User: The target is large ribosomal subunit protein uL23 from Desulfurococcaceae: MVLRAHTSEKATKLMDEENTISVIVDRRATKHDIKRFFEETFKVKVVKIRVLITSRGEKKAYIKLAPGYNARELATKLGIV
The starting antibody Fv is: VH: EVQLLESGPGLVKPSQTLSLTCTVSGGSVLNDDYYWSWIRQHPGKGLEWIGYIYNPDIKNYNPSLKSRVAMSVDTSKNQFSLTLSSVTAADTAVYYCARGDLDTKGFDIWGQGTLVTVSS VL: DIQMTQSPSSLSASVGDRVTIACRASQSISSYLNWYQQKPGKAPKLLIYAASNLQSGVPSRFSGSGSGTDFTLTISSVRPEDFATYFCQQQYMEPSTFGQGTKVDIK

Modelled complex:
Amino acid sequence: MVLRAHTSEKATKLMDEENTISVIVDRRATKHDIKRFFEETFKVKVVKIRVLITSRGEKKAYIKLAPGYNARELATKLGIV
Amino acid sequence: EVQLLESGPGLVKPSQTLSLTCTVSGGSVLNDDYYWSWIRQHPGKGLEWIGYIYNPDIKNYNPSLKSRVAMSVDTSKNQFSLTLSSVTAADTAVYYCARGDLDTKGFDIWGQGTLVTVSS
Amino acid sequence: DIQMTQSPSSLSASVGDRVTIACRASQSISSYLNWYQQKPGKAPKLLIYAASNLQSGVPSRFSGSGSGTDFTLTISSVRPEDFATYFCQQQYMEPSTFGQGTKVDIK
Repeated sequence: MVLRAHTSEKATKLMDEENTISVIVDRRATKHDIKRFFEETFKVKVVKIRVLITSRGEKKAYIKLAPGYNARELATKLGIV
Repeated sequence: EVQLLESGPGLVKPSQTLSLTCTVSGGSVLNDDYYWSWIRQHPGKGLEWIGYIYNPDIKNYNPSLKSRVAMSVDTSKNQFSLTLSSVTAADTAVYYCARGDLDTKGFDIWGQGTLVTVSS
Repeated sequence: DIQMTQSPSSLSASVGDRVTIACRASQSISSYLNWYQQKPGKAPKLLIYAASNLQSGVPSRFSGSGSGTDFTLTISSVRPEDFATYFCQQQYMEPSTFGQGTKVDIK
């Protein structure tokens, strides 16, 4: 499901300002698959997911957590920060 | 312009259930950019977060109140509601409904507040 | 629960004074700290979100700073409409909690 962490200045800003974690996922994963995976694996609640395909053909997901959950804390569990 | 207005009885007897409704105007309770909260303010004291609901079905409550609190949304009336069971004098407070912004996480719109007194 | 402690509990200021209010969290809350203003008989009004971002429509004389456990709200030059009670709020983890408030009175 999750292939790797995505780290950048923009990813860090989204995490701190929009409670949103950025990851590279399996290209065939749907928003529903990603939501289910994150909620079951990390015991969080996901309110929104945005996806795009990068110029290199990778699927990037932006995962916004519910107000009671913390994107920076989740990023720490994933080894991003 | 989005506005919130609390409604419900101002006086409740001990052991009864307090019921409050927040009417949303100028916007939709189904707008998925926002979450909908209840906060109360005890006399002469600070603010206490009660819980929020994010439609369609995400609900989180303050653990200190969780056994007594329920929240719901009525989409046909564009309202969200709070019930608090088994009230005591300690539940006397001004009750606010508030809109939270999912990006900023702040409560950017509040109702005017309604005083609920629990008295025998 | 994360306890939010404000200091001072009250202060007096004259118009034009610089006012500084502190908020301390019992554990790190990163930058998930909001500031609200409340006047008597009114609902709180959001001033600052995410420690340092000014809410739309709030005058630039208000500013916020800090991260981790120590946060500050500053009013650079107090005006008559700024005499109110100010609350900090953490939204790092549930339950979201508020400081006890700081009352700013006219001197």
Where do they meet?

Model: The site spans the target's Ala66 to Asn70 loop, strand residues Val47, Lys48 and Lys64, and neighbours including Lys45 and helical Glu73. Numbering is sequential along each chain. All structures and outcomes here are computed predictions, not measurements.

User: In the first trial, does leucine in place of heavy-chain Tyr52 make a poorer binder than the parent, the best design so far?

Model: Yes, it is predicted to be poorer. This CDR-H2 tyrosine rests against target Pro67, and with leucine no reliable pose emerges. Proline often stacks on aromatic rings, which leucine lacks.

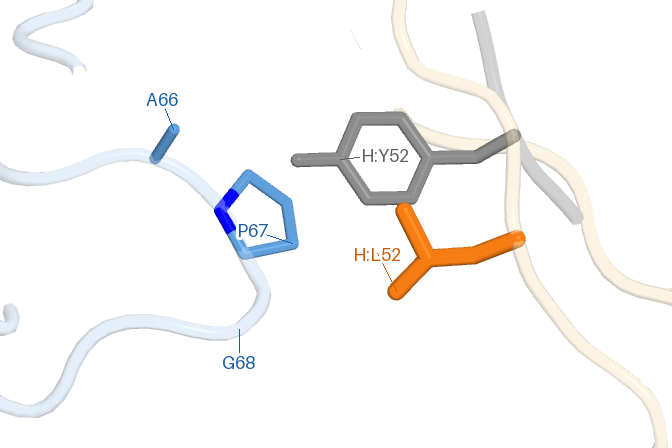
Leucine (orange) in place of heavy-chain Tyr52 (gray), with target Ala66, Pro67 and Gly68 (blue). Only one of the repeated predictions is pictured each time, with dashes for its possible hydrogen bonds; the text follows the consensus of the predictions, so the two can differ.

User: Take phenylalanine in place of heavy-chain Tyr35, lysine in place of heavy-chain Asp103 and leucine in place of light-chain Tyr32. Improvement or liability?

Model: A predicted liability, with the pose uncertain. In the parent, these residues respectively touch target Pro67, form a salt bridge with target Lys64, and contact target Met15 and Asn70. Lysine could repel Lys64, but no substitution can be blamed individually.

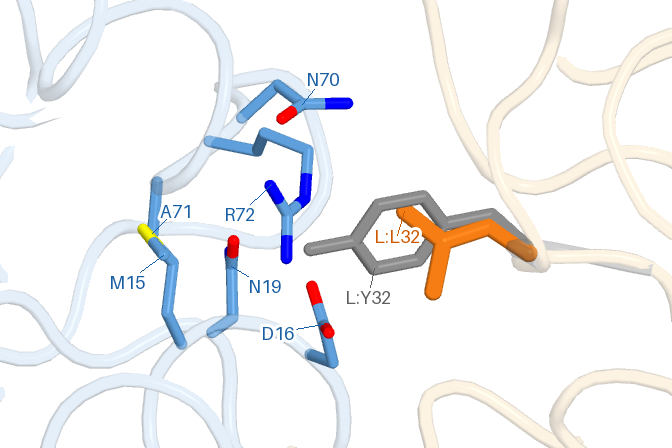
Leucine in place of light-chain Tyr32, overlaid on the parent's pose, near target Met15 and Asn70.

User: What is the net effect of glutamate in place of heavy-chain Tyr54?

Model: A net loss in predicted binding. The CDR-H2 ring covers target Val47, while the variant has no dependable placement. A carboxylate probably suits that nonpolar surface badly.

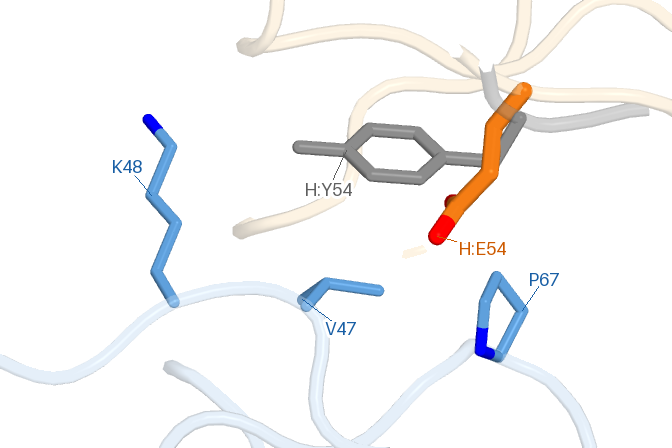
Glutamate in place of heavy-chain Tyr54, overlaid on the parent's pose, near target Val47 and Lys48.

User: Does arginine in place of heavy-chain Tyr54 give the target a stronger partner?

Model: No, a weaker one is predicted, again without a settled pose. Both charges fare poorly, suggesting that the ring's contact with target Val47 is what matters.

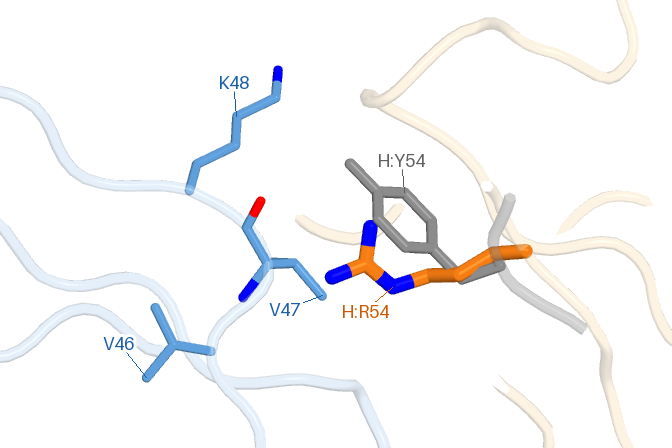
Arginine in place of heavy-chain Tyr54, overlaid on the parent's pose, near target Val46, Val47 and Lys48.

User: Is the binder poorer with leucine in place of heavy-chain Tyr35?

Model: Yes, in the prediction. This CDR-H1 tyrosine also lies against target Pro67, and leucine leaves the docking uncertain. Being hydrophobic is apparently not enough.

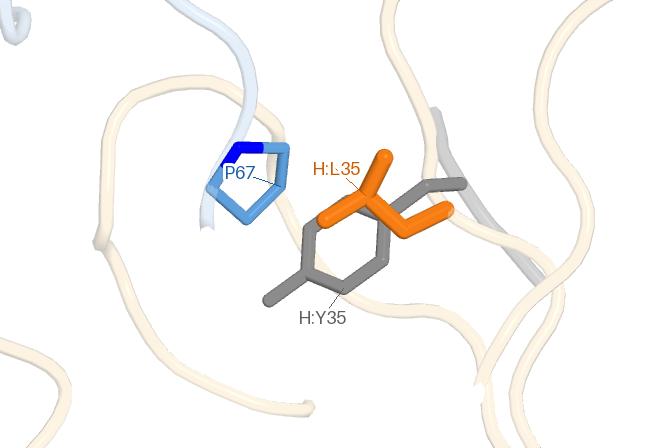
Leucine in place of heavy-chain Tyr35, overlaid on the parent's pose, near target Pro67.

User: Does phenylalanine in place of heavy-chain Tyr35, alone, help or hurt?

Model: Neither; it is predicted to be about neutral, and tyrosine stays. Phenylalanine keeps the contact with target Pro67, so the ring seems important and the hydroxyl dispensable. The earlier triple variant's loss therefore probably involves its other substitutions.

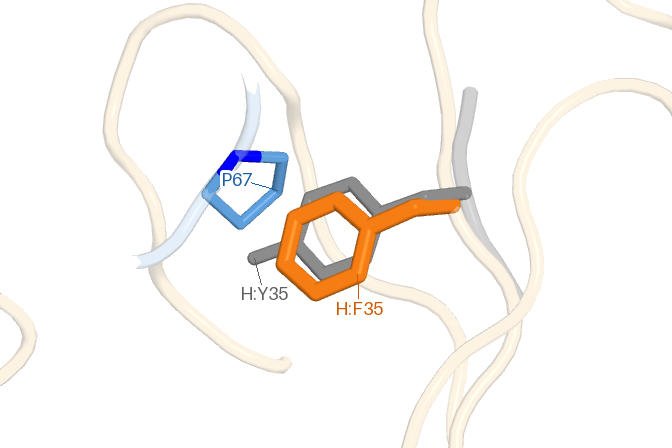
Phenylalanine in place of heavy-chain Tyr35, with target Pro67.

User: What is the net effect of leucine in place of heavy-chain Ile58?

Model: A predicted net gain, making this the new parent. In CDR-H2, isoleucine only grazes target Lys45, Val46 and Val47, whereas leucine settles against Lys45 and Val47. Branching farther from the backbone may fit better. Elsewhere, heavy-chain Lys105 gains a hydrogen bond to target Tyr69's backbone, and light-chain Tyr32 loses one to target Met15's.

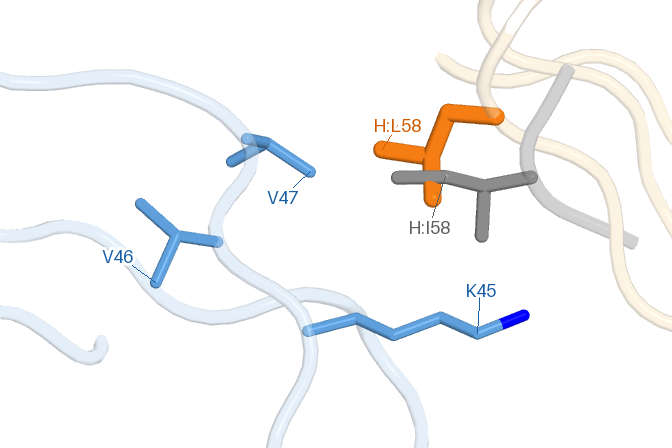
Leucine in place of heavy-chain Ile58, with target Lys45, Val46 and Val47.

User: Does valine in place of light-chain Gln91 make a stronger partner?

Model: Yes, a stronger one is predicted, and valine is carried forward. This CDR-L3 glutamine has no consistent target contact, and valine merely brushes target Pro67, so the benefit may be indirect. Light-chain Tyr92 gains a backbone hydrogen bond to target Asn70, while heavy-chain Lys59 loses one to target Lys45.

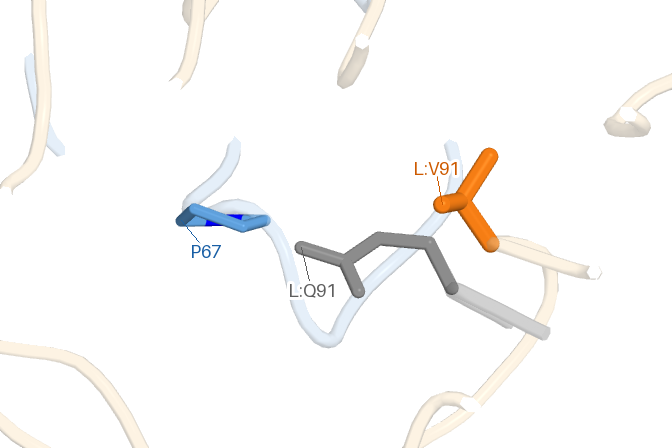
Valine in place of light-chain Gln91, with target Pro67.

User: Is the binder poorer with arginine in place of light-chain Tyr92?

Model: Yes, it is modelled as poorer. Arginine keeps the backbone hydrogen bond to target Asn70 and adds a salt bridge to target Glu73, but loses the ring's packing on Asn70. The charge pair apparently cannot compensate.

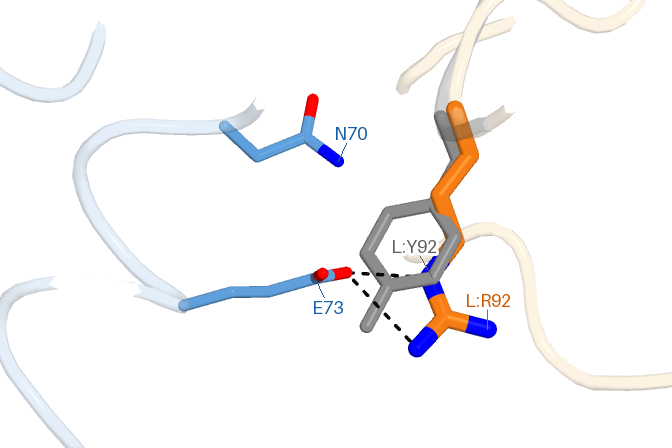
Arginine in place of light-chain Tyr92, with target Asn70 and Glu73.

User: Is isoleucine in place of heavy-chain Leu102 an improvement or a liability?

Model: A predicted liability. This CDR-H3 leucine nestles against target Val47 and Pro67; isoleucine meets target Lys48 and Lys64 instead. Despite new contacts elsewhere, heavy-chain Asp32 also loses a backbone hydrogen bond to target Lys48. Shape seems to matter, since the two side chains are the same size.

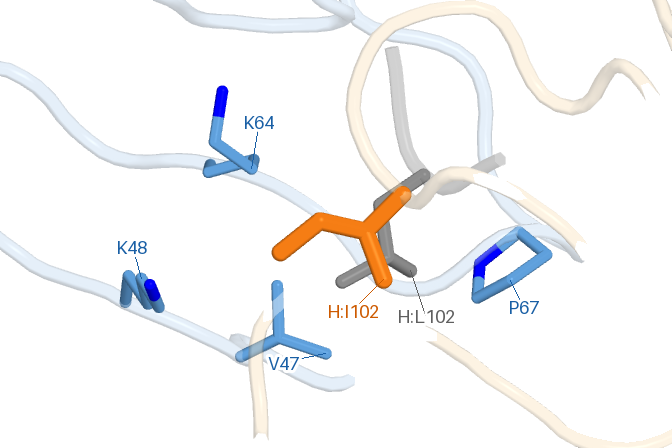
Isoleucine in place of heavy-chain Leu102, with target Val47, Lys48, Lys64 and Pro67.

User: And the net effect of histidine in place of heavy-chain Leu102?

Model: A large loss in predicted binding, with no trustworthy pose. A rigid, polar ring probably fits poorly where leucine meets target Val47 and Pro67.

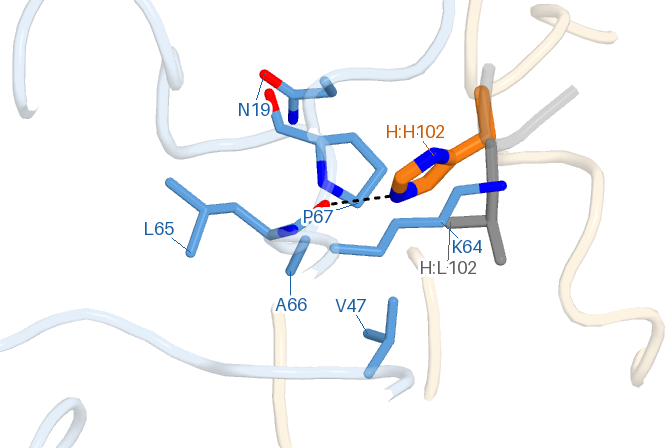
Histidine in place of heavy-chain Leu102, with target Val47, Lys64 and Pro67.

User: Does histidine in place of heavy-chain Lys105 give a stronger partner?

Model: No, a weaker one is expected. This CDR-H3 lysine touches target Pro67 and hydrogen-bonds to the backbone there and at target Tyr69. Histidine lies against target Asn19 and Pro67 without those bonds. Its shorter reach or weaker charge may matter, though hydrogen bonds also shift elsewhere.

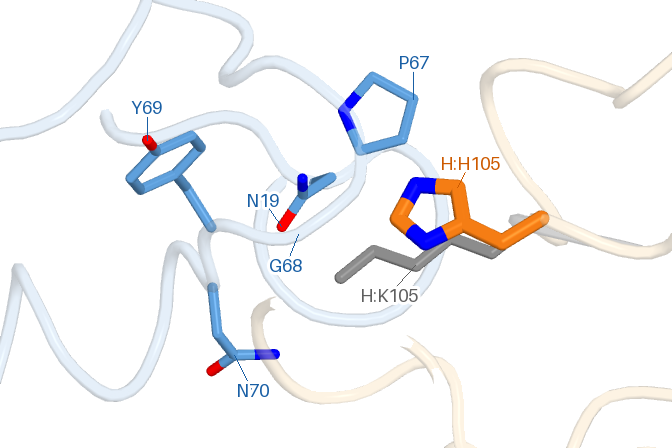
Histidine in place of heavy-chain Lys105, with target Asn19, Pro67 and Tyr69.

User: Consider arginine in place of heavy-chain Lys105, serine in place of light-chain Tyr32 and glycine in place of light-chain Glu94. Is that a poorer binder?

Model: No, it is predicted to be far better, and becomes the parent. Arginine trades lysine's hydrogen bonds for packing on target Asn19, retaining Pro67. Serine, in CDR-L1, keeps little of tyrosine's contact with target Asn70. Glycine, in CDR-L3, replaces glutamate's contacts at target Gly68 with a backbone-to-backbone hydrogen bond. Heavy-chain Tyr52 gains a hydrogen bond to target Pro67's backbone, and heavy-chain Lys59 and Asn60 gain bonds to target Lys45.

Smaller side chains may let the loops seat better, but no single substitution can take credit. The histidine variant shares several of these contacts, so they do not fully explain the gain.

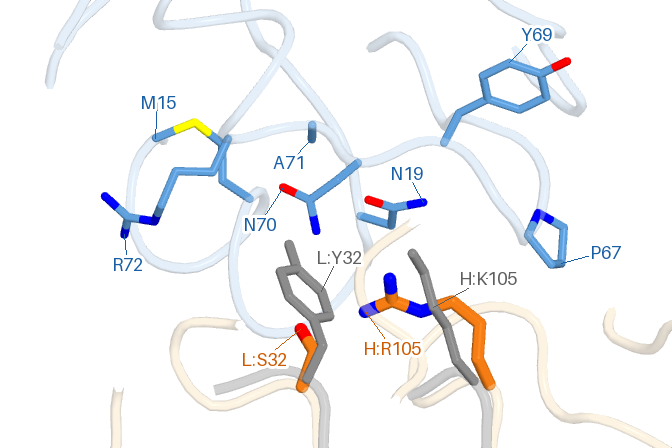
Arginine in place of heavy-chain Lys105 and serine in place of light-chain Tyr32, with target Asn19, Pro67 and Asn70.

User: Does leucine in place of light-chain Met93 help or hurt?

Model: Neither; predicted binding is about level, so methionine stays. Leucine extends methionine's contact with target Glu73 to Tyr69 and Asn70, but light-chain Tyr92 loses its backbone bond to Asn70 and its packing on Glu73. These changes may cancel.

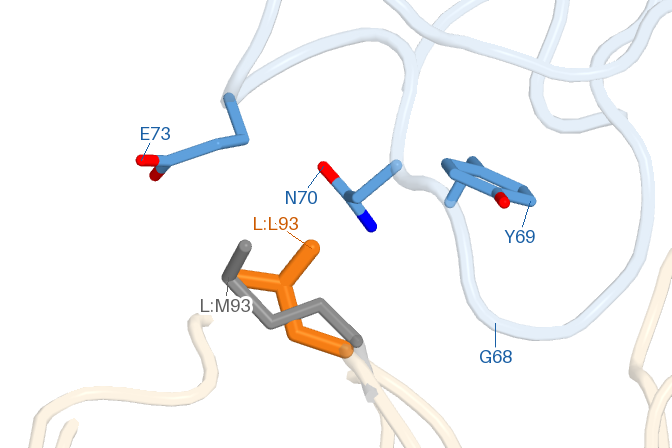
Leucine in place of light-chain Met93, with target Tyr69, Asn70 and Glu73.

User: What is the net effect of leucine in place of heavy-chain Asn60?

Model: Essentially none is predicted, and the parent stands. This CDR-H2 asparagine hydrogen-bonds to target Lys45 and Pro67's backbone, while leucine only skims target Pro67, Gly68 and Tyr69. The contacts do not explain why so little changes.

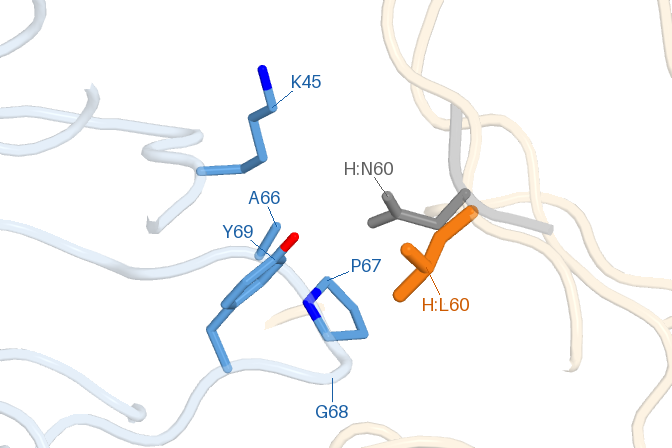
Leucine in place of heavy-chain Asn60, with target Lys45, Pro67, Gly68 and Tyr69.

User: Does histidine in place of light-chain Tyr92 make a stronger partner?

Model: No, a roughly equivalent one is predicted, so tyrosine remains. Both rings lie against target Asn70 and Glu73 and form hydrogen bonds with them. Given arginine's result, a ring seems preferred here.

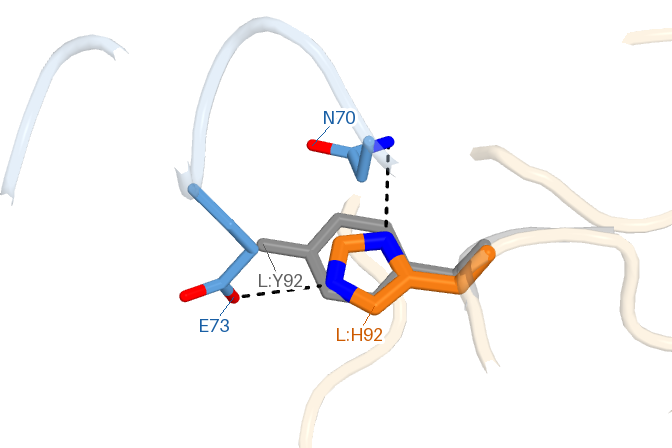
Histidine in place of light-chain Tyr92, with target Asn70 and Glu73.

User: Which design comes out best, and what does this target want?

Model: The best carries heavy-chain Leu58 and Arg105 with light-chain Ser32, Val91 and Gly94. Its modelled interface is confident, and its predicted binding is far better than the starting design's.
Its sequence is: VH: EVQLLESGPGLVKPSQTLSLTCTVSGGSVLNDDYYWSWIRQHPGKGLEWIGYIYNPDLKNYNPSLKSRVAMSVDTSKNQFSLTLSSVTAADTAVYYCARGDLDTRGFDIWGQGTLVTVSS VL: DIQMTQSPSSLSASVGDRVTIACRASQSISSSLNWYQQKPGKAPKLLIYAASNLQSGVPSRFSGSGSGTDFTLTISSVRPEDFATYFCQQVYMGPSTFGQGTKVDIK

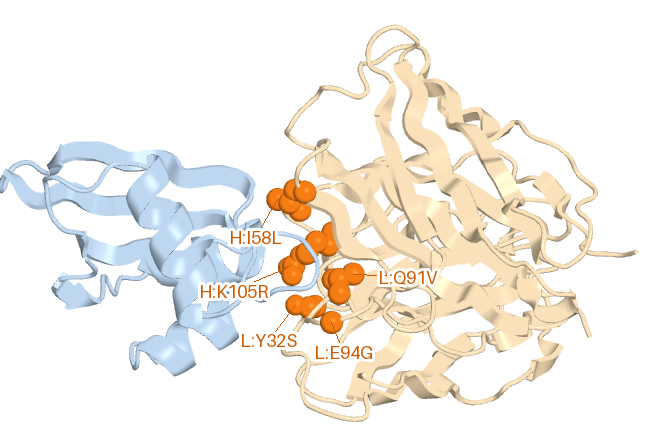
The final complex, with the target pale blue, the binder pale orange and side chains that differ from the start as orange spheres.

The predictions favor a nonpolar core around target Val47 and Pro67: aromatic rings at heavy-chain 35, 52 and 54, and leucines at heavy-chain 58 and 102. Around it, heavy-chain Asp32 and Asp33 pair with target Lys48, and heavy-chain Asp103 with target Lys64, though none is varied alone. They also favor a ring at light-chain 92, valine at light-chain 91 and, as a set, heavy-chain Arg105 with light-chain Ser32 and Gly94. Heavy-chain 60 and light-chain 93 tolerate leucine.

They disfavor leucine at heavy-chain 35 or 52, charge at heavy-chain 54, isoleucine or especially histidine at heavy-chain 102, histidine at heavy-chain 105, and trading the ring at light-chain 92 for a salt bridge.